Mutating a nanobody against a DUF559 domain-containing protein

The target is a DUF559 domain-containing protein from Sphingomonadales.

Target sequence: MTLPEVLLWQLLKSRPTGLKFRKQHPIGDLVADFYCDATKTVIEVDGVVHDLGTQPESDLKRDTVLRARGYRVVRIPAVEVLRDPTAMVEAILAACHSAPPPSALRAATSPGGGGS

Starting nanobody, numbered sequentially along the chain: QVQLVESGGGLVQAGGSLRLSCAVSGRTFYTWATGWFRQAPGKEREFVATISRRDGSTLYADSVKGRFTISRDTAKNMVFLQMNSLKIEDTALYYCAVALIYLDEPNPNPALYTYWGQGTQVTVSS

The predicted pose of the binder on its target:
Amino acid sequence: MTLPEVLLWQLLKSRPTGLKFRKQHPIGDLVADFYCDATKTVIEVDGVVHDLGTQPESDLKRDTVLRARGYRVVRIPAVEVLRDPTAMVEAILAACHSAPPPSALRAATSPGGGGS
Amino acid sequence: QVQLVESGGGLVQAGGSLRLSCAVSGRTFYTWATGWFRQAPGKEREFVATISRRDGSTLYADSVKGRFTISRDTAKNMVFLQMNSLKIEDTALYYCAVALIYLDEPNPNPALYTYWGQGTQVTVSS
């Protein structure tokens, strides 16, 4: 595990708000950096990427596979974990506690984006 | 780090309009969403609107839907809130904030927003 991942794990292993997290969790042929089973949330720690506002294409394909399998995907910048790991854990917990999307992959449910 | 500067607040009569601006600068690569929140005196901060940087998708609080429009100018790293049909209850200090956590869809939870502006006051009079 990288240093940002170690810092996050030190906080996540304590089961904050009662949620249990797993590190380096296999999902099919993919390995998630962290995973919360109760909320089906995959947490990925992203290193530096090339373009402003652009996500690497491999991350998009990976996210699509995970979403098709019913997982929520949360991506956290490594540099912000180094700056303030506690704030990033609070953000992870907020994402985990959001309502999950309907089982039908968000097809035309609400123009306001509604649930998570 | 990321810096945010709000502008465009002021005093306006009920039924009037204002346009708020948020200039976002600094390390903006991870700014996946920019949102607006507001806080009236003696009340908790509440979500107003957010816009995704990735695809421009938006989310609005029910109290402002149909009256407020969030938009962005990607070239200038600016986000705007057009506020129409203003009501006395829209009086508040309005903050812009950026979310550095990538999510599948826009989300109103303030804990997802890492950097915040100083706020701009909007006062609606009768």

Every structure and binding outcome here is a prediction, with no affinity measurement behind it.

What happens when the nanobody takes W32Y in CDR1 and I101K in CDR3?

Result: The mutant badly underperforms the starting design in silico, and no reliable pose emerges. Trp32 had rested against the target's Gln55, and Ile101 against its Val74, Ile76 and Ala91. A charge on that nonpolar patch is a likely culprit, though either mutation could contribute.

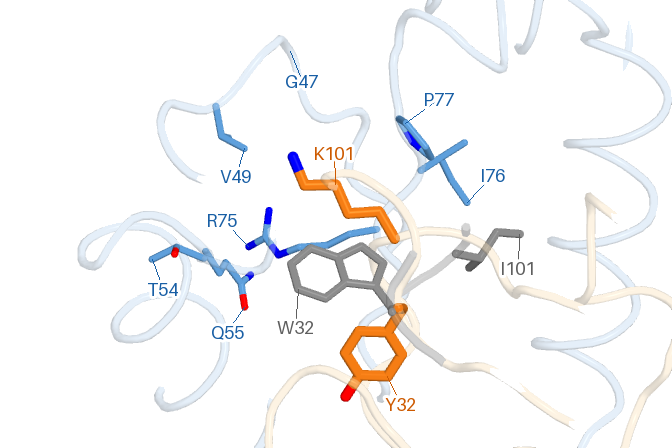
I101K and W32Y, laid onto the earlier pose near target Gln55 and Ile76, with old side chains gray, new ones orange and target residues blue. Only one of the repeated predictions is pictured each time, with dashes for its possible hydrogen bonds; the discussion ignores those that don't recur across predictions.

Does moving a side-chain branch matter, as L103I does in CDR3?

Result: Predicted binding hardly changes, so the starting design remains the parent, the best so far. Leu103 packs against target Val74, while isoleucine only grazes Val73, Val74 and Ala95 in a shifted pose.

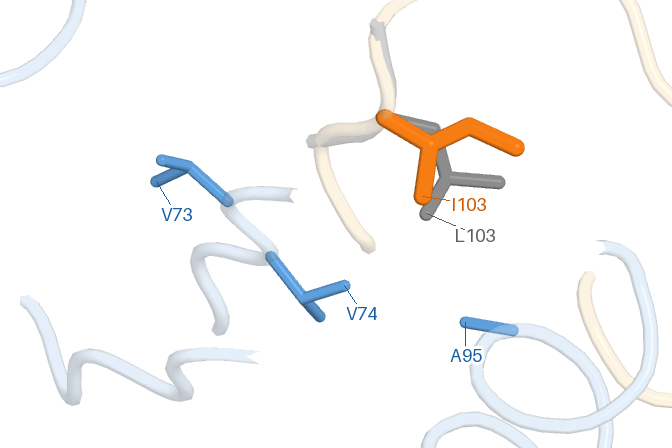
L103I beside target Val73, Val74 and Ala95.

How about T31V in CDR1 with Y102Q in CDR3?

Result: This pair outperforms the parent in silico and is carried forward. Gln102 gives up tyrosine's hydrogen bond to target Arg67 but keeps the packing and backbone-to-backbone hydrogen bond with Arg75. Binder position 31 makes no lasting contact either way. The pose shifts, and the contacts leave the gain unexplained.

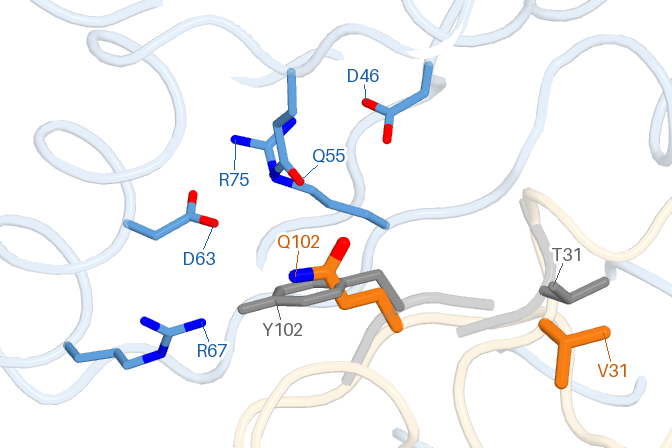
Y102Q and T31V, with target Gln55, Arg67 and Arg75.

What do L59F in CDR2 and L100M in CDR3 bring?

Result: They finish level with the parent in silico and are dropped. Neither side chain at binder position 59 steadily engages the target, and although the pose moves, Met100 lies against target Glu80 as leucine did.

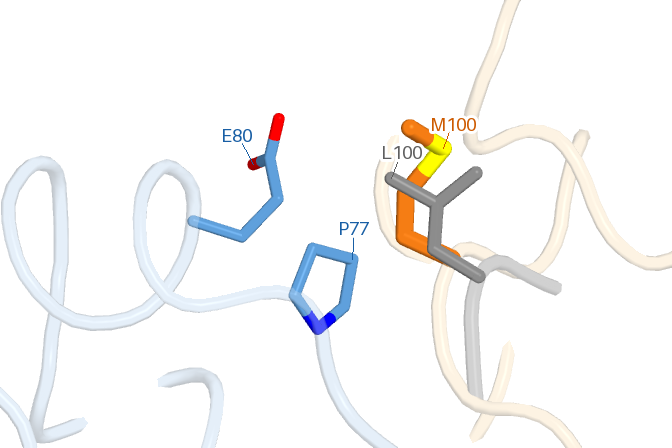
L100M near target Pro77 and Glu80.

Suppose F29L in CDR1 joins D104F and Y115V in CDR3: what follows?

Result: The mutant underperforms in silico. Phe104 still meets target Arg67 but cannot form aspartate's salt bridge, and Val115 loses tyrosine's hydrogen bond and packing with target Glu80. As the pose shifts, position 29 moves from the target's His50 and Gly53 to Asp51 and Leu52, and binder Tyr30 lets go of Asp51. The blame cannot be apportioned.

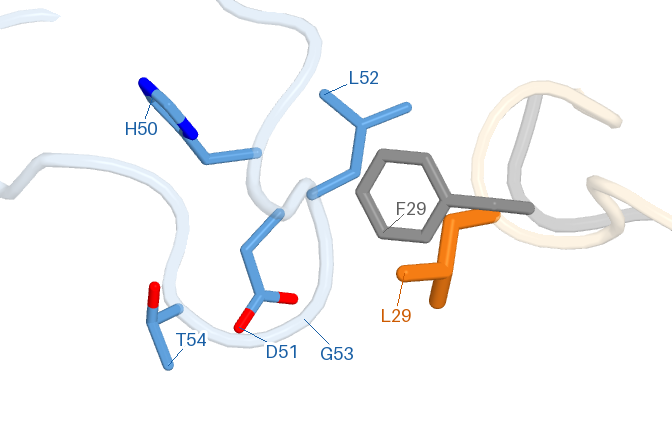
F29L along the target loop from His50 to Thr54.

What about adding hydroxyls, through F29Y and L100S?

Result: The computed outcome is a draw, and the parent stays. Tyr29 hydrogen-bonds to the backbone of target Gln55, while little Ser100 merely brushes the target's Arg75, Pro77 and Glu80. Binder Gln1 and Ile101 also lose some packing, so gains and losses may cancel.

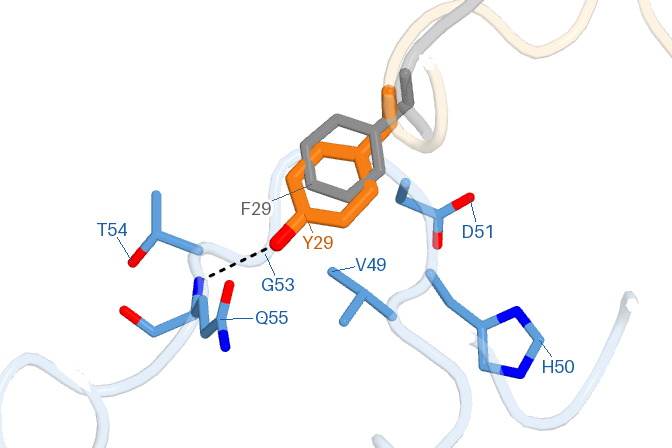
F29Y with target His50, Gly53 and Gln55.

And L100V on its own?

Result: Valine outperforms leucine in silico, giving a new parent. Both pack against target Glu80, so the contacts offer no explanation. Perhaps the compact, beta-branched side chain steadies CDR3.

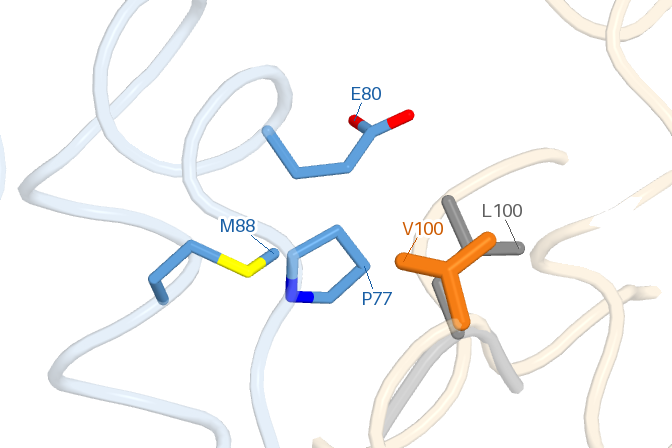
L100V among target Pro77, Glu80 and Met88.

How does the nanobody fare with F29G, Y30W and Y115S?

Result: It underperforms the parent in silico. Gly29 loses the packing against target His50 and Gly53. Trp30, next along CDR1, still covers target Pro77 and Val79 but lacks tyrosine's hydrogen bond to the Asp51 backbone. Tyr115 had been hydrogen-bonding to target Glu80 and Arg83, whereas serine scarcely reaches Arg83. Removing aromatic rings at 29 and 115 plausibly costs more than tryptophan repays.

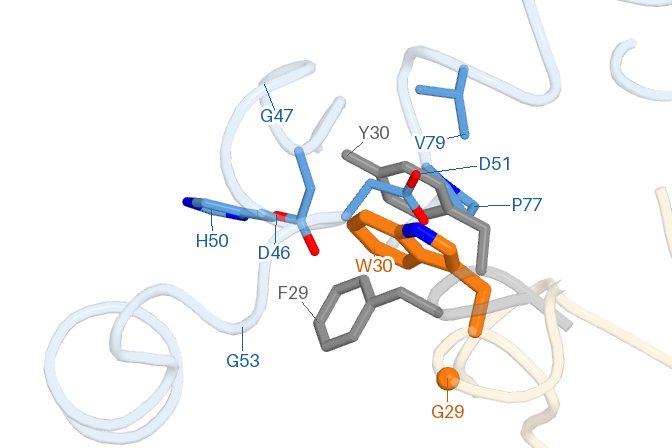
Y30W and F29G near target His50, Asp51, Pro77 and Val79.

What comes of three small polar residues in CDR3, from V100T, E105T and N107S?

Result: Together they underperform in silico. Thr100 adds a hydrogen bond to target Glu80, but Ser107 loses the one to target Ser98, and Thr105 gives up a faint touch on the target's Ala99 and Pro101. Binder Asn109 also leaves target Ala94. These losses may outweigh the new bond.

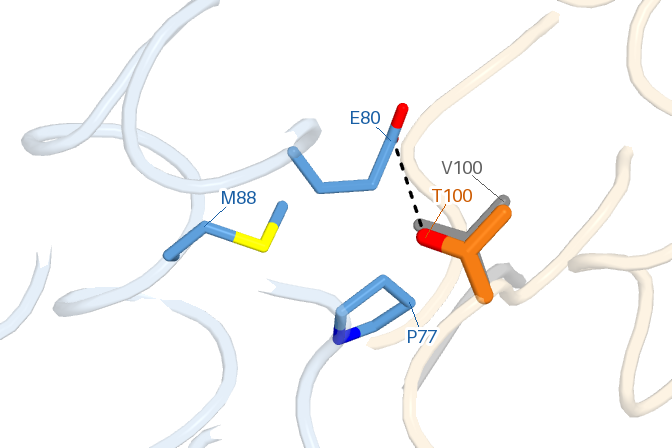
V100T with target Pro77, Glu80 and Met88.

Where do Y30L in CDR1 and A111K in CDR3 lead?

Result: The mutant outperforms the parent in silico and replaces it. Leu30 forgoes the hydrogen bond to target Asp51 and settles against Pro77 and Glu80, while binder Val100 gains contact with target Met88. Lys111, like alanine, only skims the target's Glu90, Ala91 and Ala94. Repacking around position 30 could explain the gain, but so could lysine's charge near Glu90.

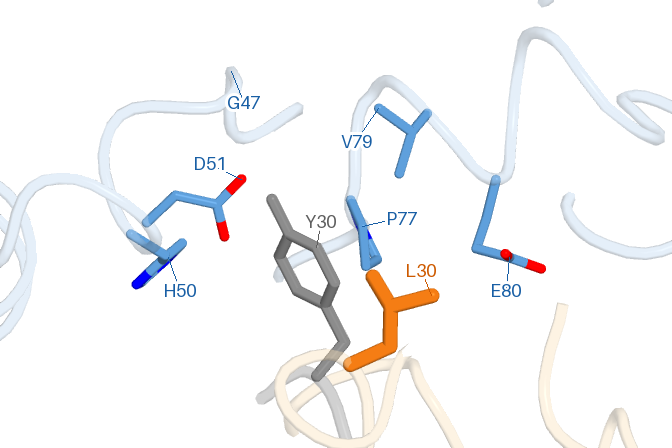
Y30L near target Asp51, Pro77 and Glu80.

What does removing a charge do, with D104A alone?

Result: The mutant matches the parent in silico and is not kept. Asp104 had a salt bridge to target Arg67 and a hydrogen bond to the Val73 backbone, and alanine makes neither. Those bonds appear dispensable, or new packing of binder Leu103 against target Ala95 compensates.

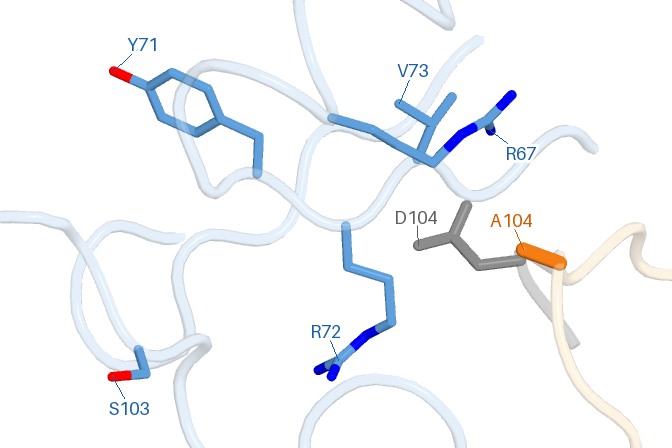
D104A beside target Arg67 and Val73.

How do the neighbouring mutations I101L and Q102S turn out?

Result: In silico, they underperform. Leu101 touches the target's Val74 and Ile92 as well as Ile76 and Ala91, and Ser102 retains the backbone bond and packing with target Arg75. The contacts do not account for the decline, a reminder that touching more residues need not mean fitting better.

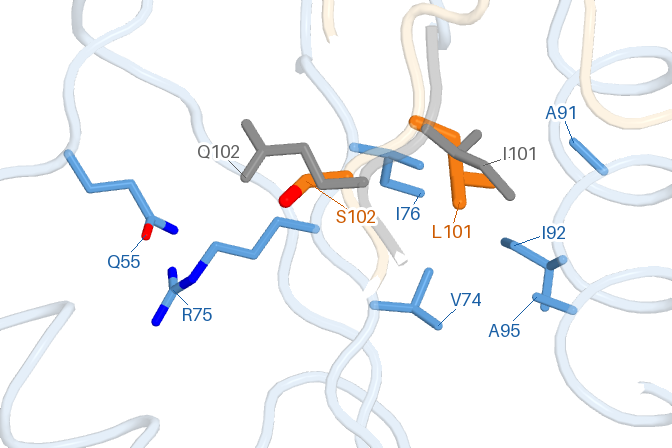
I101L and Q102S with target Val74, Arg75, Ile76, Ala91 and Ile92.

What if two polar side chains turn nonpolar, through D104L and Y115F?

Result: This mutant underperforms the parent in silico. Leu104 stays against target Arg67, and Phe115 against target Glu80 and Arg83, but the salt bridge and hydrogen bonds are gone. Since alanine was tolerated at 104, suspicion falls on the missing tyrosine hydroxyl, although leucine's bulk may also matter.

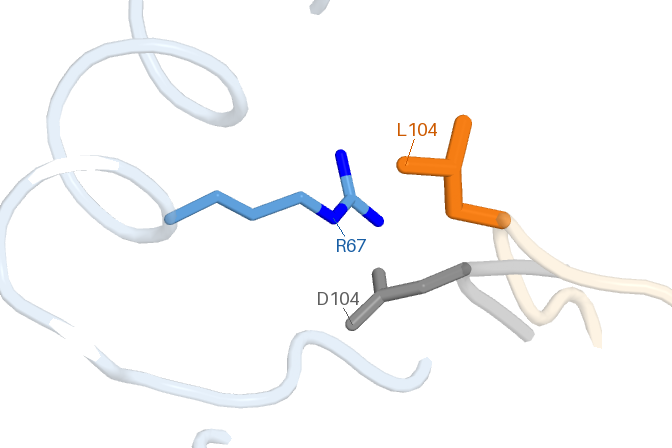
D104L beside target Arg67, with the old binder laid onto the new pose.

What is the effect of I101W, D104V and K111V, all in CDR3?

Result: The trio underperforms by a wide margin in silico, and the nanobody cannot be placed with confidence. Tryptophan may be too large for Ile101's place against target Ile76 and Ala91, but the mutant also removes Asp104's bonding group and Lys111's charge.

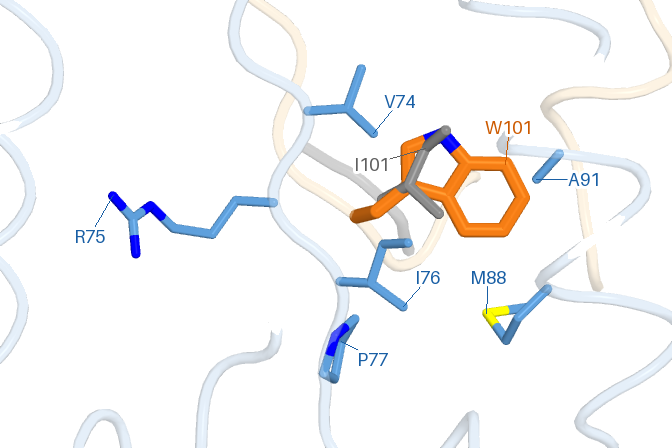
I101W laid onto the earlier pose, among target Val74, Ile76 and Ala91.

And what of R53W in CDR2 with D104E and L112V in CDR3?

Result: The combination outperforms the parent in silico and is kept. The longer Glu104 packs against target Arg67 and Arg72 and preserves the bond to the Val73 backbone, without the salt bridge. Val112 holds target Ala94 but releases Ala91 and Ala95. Binder position 53 has no steady contact before or after, while Phe29 gains packing against target Leu52. No single mutation can take the credit.

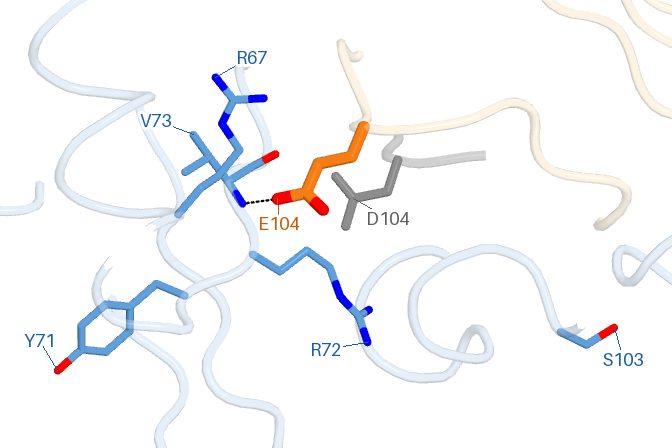
D104E with target Arg67, Arg72 and Val73.

This mutant is the best overall, far outperforming the start in silico with a confidently modelled interface. It carries Y30L, T31V, R53W, L100V, Y102Q, D104E, A111K and L112V.

Final sequence: QVQLVESGGGLVQAGGSLRLSCAVSGRTFLVWATGWFRQAPGKEREFVATISWRDGSTLYADSVKGRFTISRDTAKNMVFLQMNSLKIEDTALYYCAVAVIQLEEPNPNPKVYTYWGQGTQVTVSS

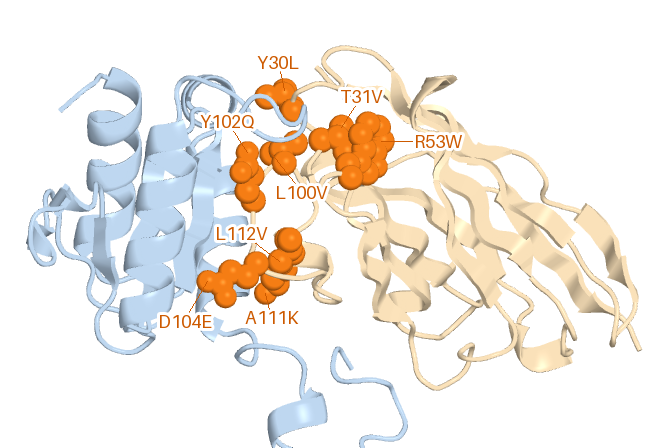
The final complex, with the target pale blue, the binder pale orange and side chains that differ from the start as orange spheres.

What, then, does this target want? The predictions favor a CDR3 lying along its Arg72 to Pro77 strand and the nearby helices. They favor isoleucine at binder position 101, against target Val74, Ile76 and Ala91, and valine at 100, against Glu80 and Met88. Position 102 bonds to target Arg75 through its backbone and needs no aromatic ring. Glutamate suits 104, though a salt bridge seems optional. Around this core, the favored design keeps Tyr115 hydrogen-bonded to target Glu80 and Arg83, Asn107 bonded to target Ser98, and hydrophobic side chains at CDR1 positions 29 and 30.

The predictions discourage replacing Ile101, especially with something charged or bulky, replacing Tyr115, and putting hydrophobic residues larger than alanine at 104. Each warning is an inference, since all come from mutants carrying several mutations at once.